Designing a minibinder against an EthD family reductase

This site on an EthD family reductase from Burkholderiaceae mixes hydrophobic side chains with charged ones across helices, a loop and a strand. A binder has to cover the greasy surface without stranding polar groups away from water. All structures and binding outcomes here are computed predictions, and none has been tested by experiment.

Target sequence: MHRLIVLHPLPDDPSAFRRYYQEVHMPIAALTPGMLACRYQFDVKGFGSGPSNLVCVYEADFPDEDAMKKAFTTREGLAVLQDVANLPTRLHPQVFHFKVENYRPDGSLAIGCESRKGGA

Starting binder, 70 residues: MSESEESFAERIFRELERIAEFFERGGLPVDDIKYLLSVLMDADVSPKVKWVLSFMLEVLEWMAEKLSED

The two are predicted to dock like this:
């Protein structure tokens, strides 16, 4: 699994940014092809270093890196990038992507997202 | 262009010409990309818009690489 993370810095008007993001940007972003899941978080809090400098964090999961990059070659994926220019902020986000490695708290590697959510 | 002699816009045009040769039949929105690049060449493009254009260029570079591998 491959994850894309978008870090949106704190804008001059966080409430206007939140409204636009939820009402306009997210409906556009949700059309991105090939996603396994996406999610966004507001009210981002700092831990141990004072308040957060982020208004929003967005995450999208893809099967692999090629699926993620291919998604942004589509009309739907390019529309997301174009809409970043419309966000009510003067700042641009930071974007990172990486392969997700699953690690169990007992020190073993998870072998995938199998639907084995029973009482084992 | 107010940048170095090898300007960012000149590199973008060169890469777009190479990509266009691969995508002529592929349906890539070449006209939209050329428009965005022309805006970038006008100078005083905001850092946010430059970021969007740079991201789009990275995507196009990947697409061109994948097509050349096929």
């Amino acid at each position: 699994m491959h994850r894309l993370i978008v870090l949106h810095p704190l804008p001059d008007d966080p409430s206007a940014f939140r409204r636009y993001y939820q009402e306009v940007h997210m409906p556009i972003a949700a059309l991105t092809p090939g996603m396994l899941a996406c999610r966004y978080q507001f009210d981002v809090k700092g831990f141990g270093s004072g308040p957060s400098n982020l208004v929003c964090v967005y995450e999208a999961d893809f099967p692999d890196e090629d699926a993620m990059k291919k998604a942004f070659t589509t009309r739907e994926g390019l529309a997301v990038l174009q809409d970043v220019a419309n966000l009510p902020t003067r700042l641009h986000p930071q974007v990172f992507h990486f392969k997700v490695e699953n690690y169990r708290p007992d020190g073993s590697l998870a072998i995938g997202c199998e639907s084995r959510k029973g009482g084992a | 262009m107010s940048e170095s002699e090898e300007s960012f816009a000149e590199r973008i045009f060169r890469e777009l010409e190479r990509i266009a040769e691969f995508f002529e039949r592929g349906g890539l929105p070449v006209d939209d990309i050329k428009y965005l690049l022309s805006v970038l060449m006008d100078a005083d493009v905001s850092p946010k818009v430059k970021w969007v254009l740079s991201f789009m260029l990275e995507v196009l570079e990947w697409m061109a690489e994948k097509l050349s591998e096929d």

The starting binder meets the target through its third helix. Binder Lys48 reaches a target loop, while Trp51, Val52, Phe55, Met56 and Val59 form a hydrophobic face that continues through Trp62 and Met63 to the charged Lys66. Each round makes swaps in the best design so far, the incumbent, and is judged against it.

In round 1, putting V59W/W62Q/M63L into the binder lowers predicted affinity. In the incumbent, all three residues touch target Thr73, with Val59 also against target Phe72 and Trp62 along target Asp66, Lys69 and Lys70. The variant cannot be placed reliably, so crowding at 59 and lost packing beside it are only possible causes.

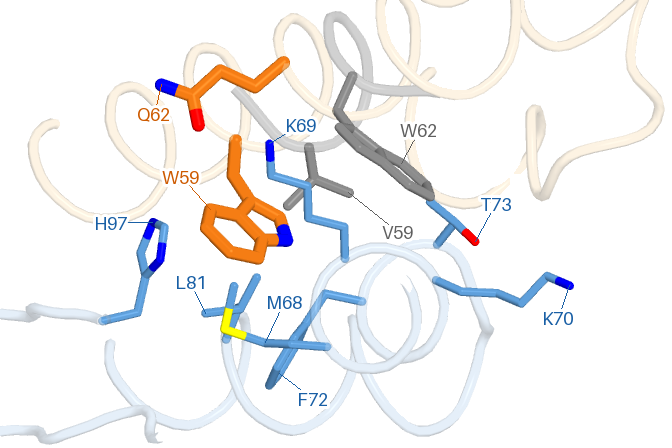
V59W/W62Q near target Lys69, Lys70, Phe72 and Thr73, with old side chains gray, new ones orange and target residues blue. The close-ups each come from a single predicted structure, whose polar contacts are dashed; the text goes by what most predictions agree on, which may be fewer bonds.

With L28G/K66R in round 2, the modelled binder holds the target about as tightly, and the incumbent stays. Binder position 28 lies in a loop with no lasting target contact. Arginine at 66 preserves both the positive charge and the salt bridge to target Asp66, which probably explains the tie.

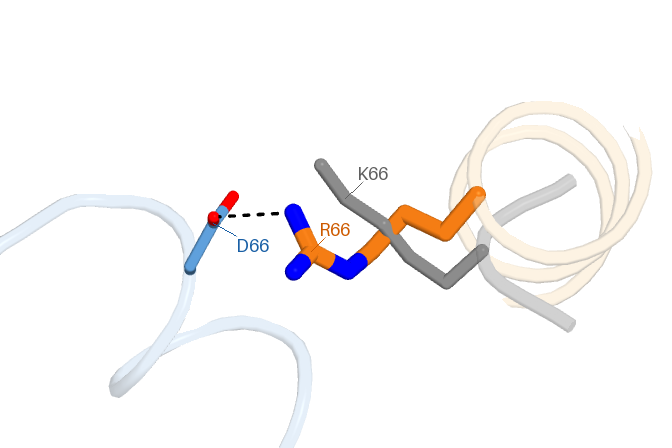
K66R beside target Asp66.

Round 3 brings M56E/V59A, which is predicted to compromise binding. Binder Met56 normally lies against target Leu78, Leu81 and Gln82. Glutamate would bring a charge to that largely greasy patch, and alanine would cover less of target Phe72. Either could be responsible, as no dependable bound structure emerges.

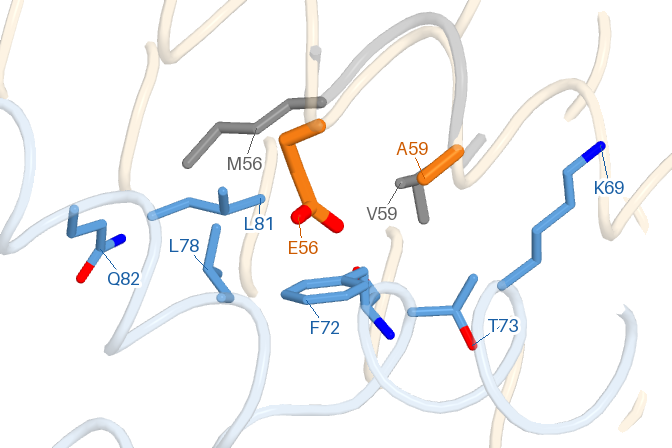
M56E/V59A near target Phe72, Thr73, Leu78, Leu81 and Gln82.

Once V52F/M56T is introduced in round 4, the computed interaction weakens. Binder Val52 fits against target Leu81, Val84 and Ala85, where a phenyl ring may be too large, and threonine may lack methionine's reach toward target Leu78. The variant's placement is too uncertain to tell.

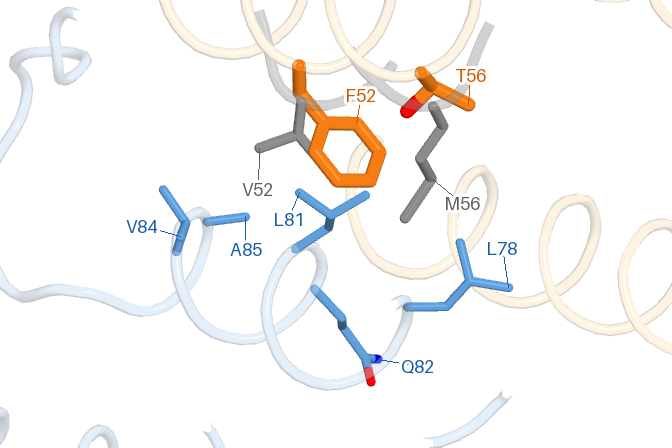
V52F/M56T near target Leu78, Leu81, Val84 and Ala85.

In the model, round 5's K48H/W62T leaves the binder worse at binding. Binder Lys48 hydrogen-bonds to the backbone of target Ala85, Leu87 and Thr89 while resting against target Leu91 and His92. A long, flexible amine suits such a cluster of carbonyls, and histidine probably cannot serve them all. However, the binder also loses Trp62, and its new contacts are unresolved.

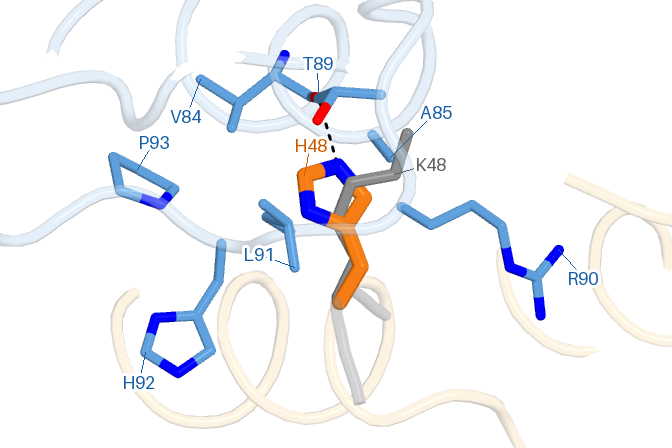
K48H near target Ala85, Thr89, Leu91 and His92.

Round 6 compares K48S/V59T with the incumbent, and the prediction is worse. Serine is likely too short for lysine's backbone hydrogen bonds, while threonine would put a hydroxyl beside target Phe72. With no trustworthy complex, both explanations remain inferences.

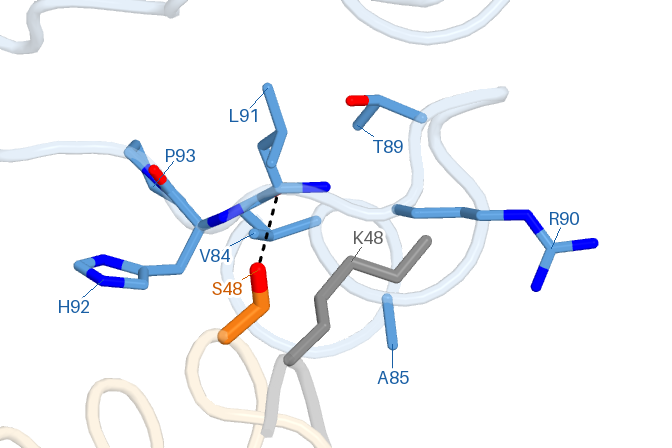
K48S near target Ala85, Thr89, Arg90 and His92.

When V52K/F55W goes into the binder in round 7, predicted affinity falls. Binder Val52 and Phe55 together cover target Leu81, Val84, Ala85 and Val95. Burying lysine there would be costly, and tryptophan might not fit, though the variant finds no clear binding position to inspect.

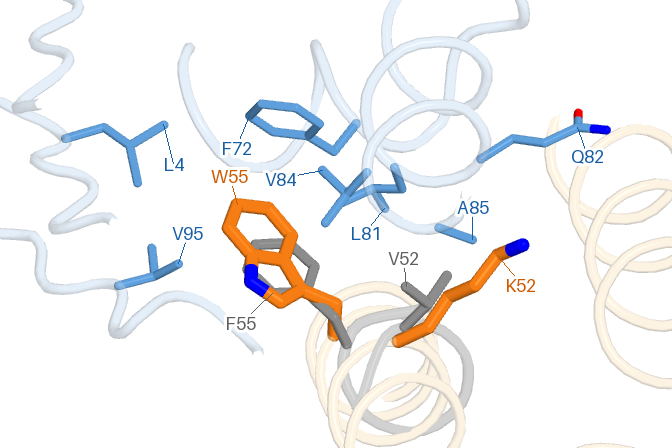
V52K/F55W near target Leu81, Val84, Ala85 and Val95.

With V52F/W62E in round 8, the binder is expected to bind less tightly. Its docking is uncertain, as it was for the earlier variant with Phe52, consistent with limited room there. Glutamate at binder position 62 also replaces a broad ring with a negative charge near target Asp66, which might offset any attraction to target Lys69 and Lys70.

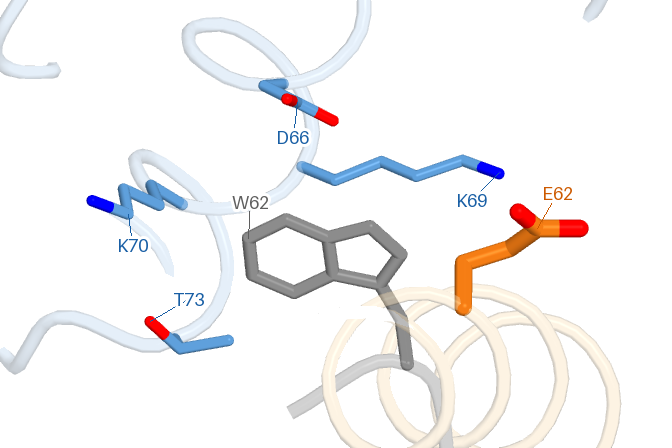
W62E among target Asp66, Lys69, Lys70 and Thr73.

Round 9's W62L/K66M is predicted to be neutral and is not kept. Of tryptophan's four partners, binder Leu62 retains only target Lys69. Binder Met66 trades the salt bridge for contact with target Lys70, and binder Val59 gains target Leu78. Neither the ring nor the salt bridge seems essential when hydrophobic side chains replace them.

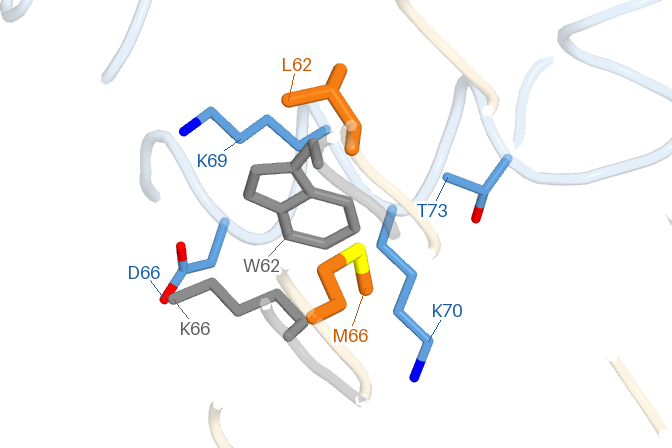
W62L/K66M near target Asp66, Lys69, Lys70 and Thr73.

Once K48D/W51S is introduced in round 10, the modelled interaction weakens. Aspartate cannot donate lysine's hydrogen bonds, and serine offers little of the surface that binder Trp51 spreads over target Val84, His92, Pro93 and Val95. Either loss could account for a variant that has no convincing bound arrangement.

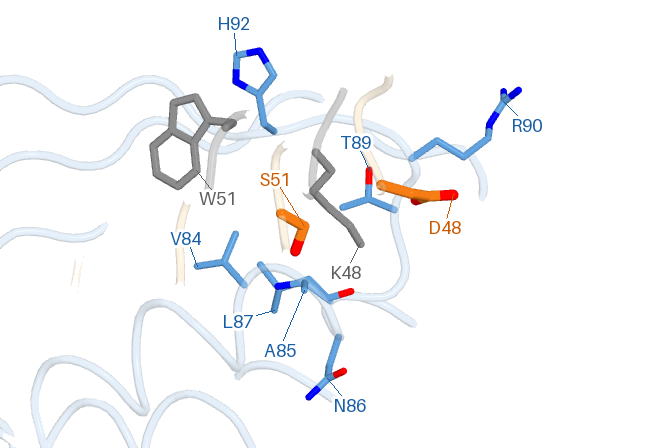
K48D/W51S laid onto the earlier design's pose, near target Val84, Ala85, Leu87, Thr89 and His92.

In round 11, E17M/E65K leaves the binder better at binding in the model, and the variant replaces the starting design as incumbent. Binder Glu17, in the first helix, has no stable partner, whereas Met17 settles on target Leu78 and Ala79. Binder Ala20 also gains target Leu78. Position 65 makes no steady contact before or after, so wider hydrophobic coverage is the likelier cause, although neither swap is tested alone.

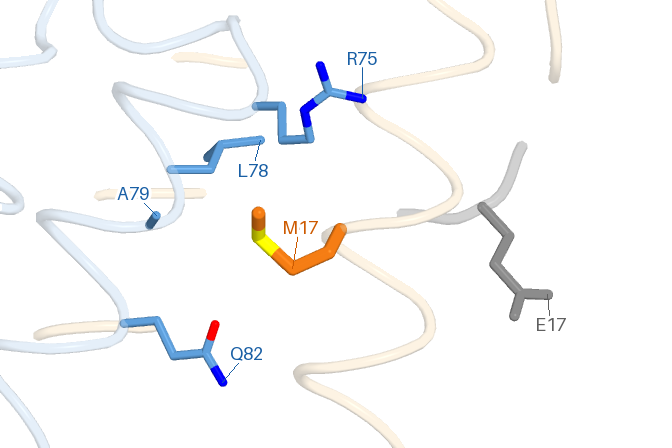
E17M near target Arg75, Leu78, Ala79 and Gln82, with the old binder laid onto the new pose.

Round 12 sets A20G/F55T/V59L against that incumbent, and the two are predicted to be about equivalent. Binder Gly20 only grazes target Leu78, and Thr55 keeps target Leu81 but loses Val95. Binder Leu59 keeps target Phe72 while exchanging Thr73 for Lys69. These changes may be individually minor or may cancel, and none is carried forward.

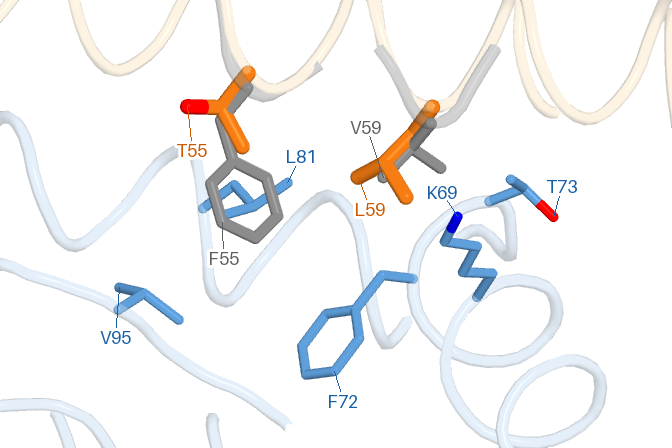
F55T/V59L near target Lys69, Phe72, Leu81 and Val95.

Putting V49I/V59F into the binder in round 13 raises predicted affinity, and both swaps are kept. Binder Ile49 reaches target Ala85, which valine does not, and Phe59 spans target Lys69, Phe72 and Leu81. Binder Lys48 gains target Arg90 and Leu60 gains target Thr73, while Ala20 loses target Leu78 and Val52 loses target Leu81. The two larger side chains plausibly fill the interface better, but their contributions cannot be separated.

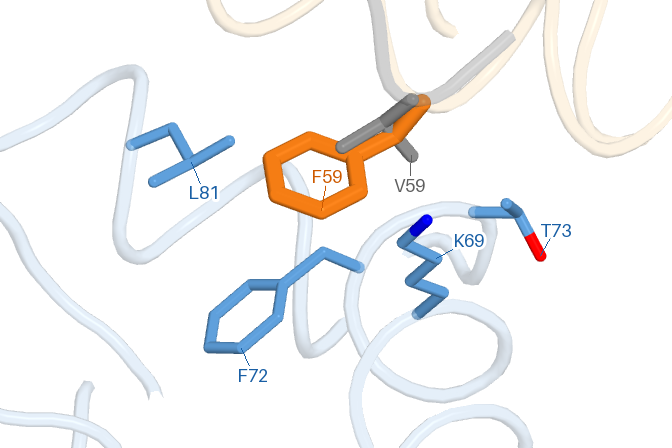
V59F among target Lys69, Phe72, Thr73 and Leu81.

With M1E/E6R/K66F in round 14, the binder is predicted to bind more tightly and becomes the incumbent. Binder positions 1 and 6 make no persistent target contact. Phe66 gives up the salt bridge to target Asp66 and lies against target Lys70, while binder Trp62 slips off target Thr73. A ring along lysine's hydrocarbon stem may be worth more than an exposed ion pair, though the other swaps could contribute.

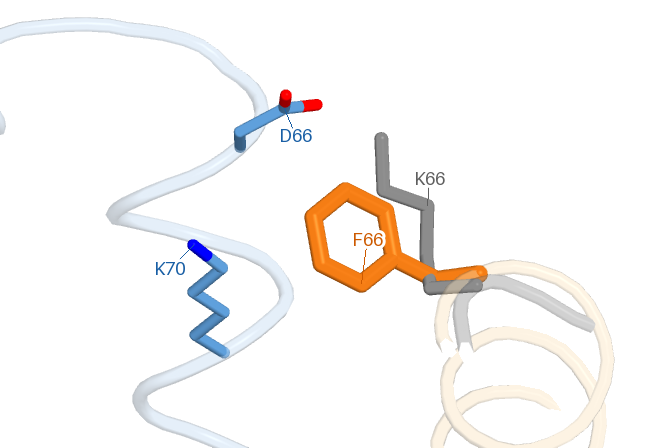
K66F beside target Asp66 and Lys70.

Round 15 brings R18D/F22A, which boosts computed binding and is carried forward. Neither position in the binder's first helix engages the target steadily, before or after, so the contacts do not explain the gain.

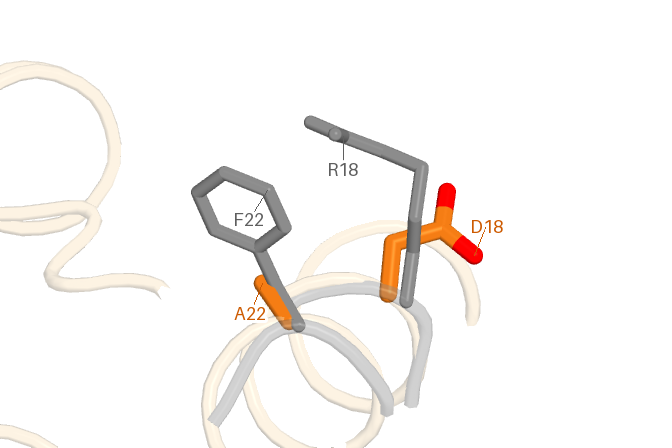
R18D/F22A, with no target residue close enough to be drawn.

Once E21D/F55T is introduced in round 16, the predicted interaction strengthens, and both swaps stay. Binder Asp21 forms a salt bridge with target Arg75 that the longer glutamate does not. Binder Thr55 again keeps target Leu81 and loses Val95. Since F55T also appears in a neutral round, the salt bridge is the more plausible cause, though that comparison involves other swaps.

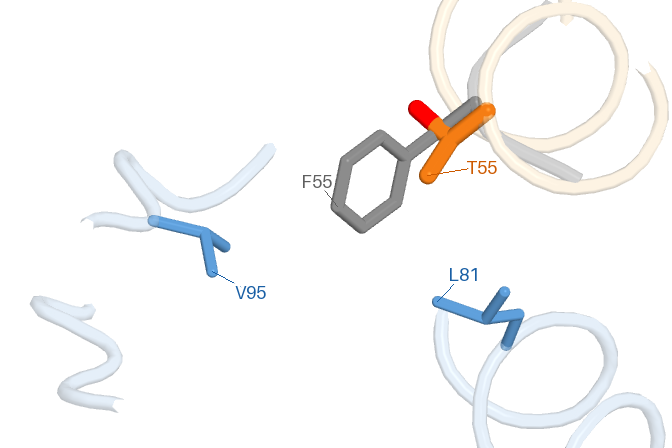
F55T beside target Leu81 and Val95.

This last incumbent is the best design overall and is predicted to bind far better than the start. It carries M1E/E6R/E17M/R18D/E21D/F22A/V49I/F55T/V59F/E65K/K66F, and its interface is modelled with confidence.

Final binder: ESESERSFAERIFRELMDIADAFERGGLPVDDIKYLLSVLMDADVSPKIKWVLSTMLEFLEWMAKFLSED

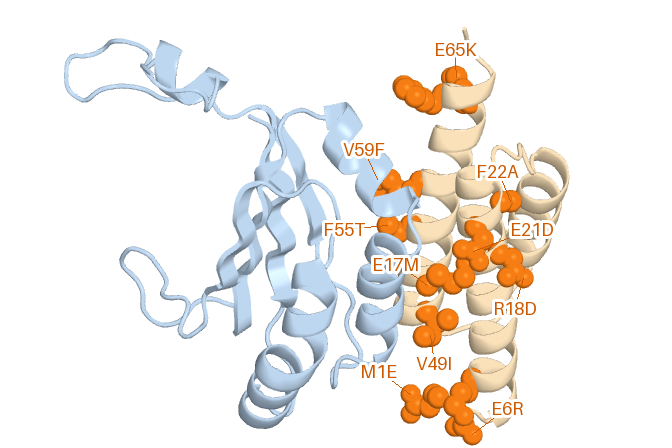
The final complex, with the target pale blue, the binder pale orange and side chains that differ from the start as orange spheres.

The predictions favor a third helix that offers Lys48 to the backbone of target Ala85, Leu87 and Thr89, followed by a continuous hydrophobic face. On the binder, that means Ile49, a broad ring at 51, compact valine at 52, long methionine at 56 and phenylalanine at 59. Binder Leu60, Trp62, Met63 and Phe66 extend the face over target Lys69, Lys70 and Thr73. The first helix widens it, with Phe13 on target Gln82 and Ala85, Met17 on target Leu78 and Ala79, and Asp21 paired with target Arg75. Binder position 55 tolerates threonine, and 62 tolerates leucine.

The predictions disfavor variants that replace binder Lys48 or Trp51, put bulk or charge at 52, make 56 or 62 polar, or place alanine, threonine or tryptophan at 59. Each of those swaps is tested only alongside others, so they are choices to avoid provisionally.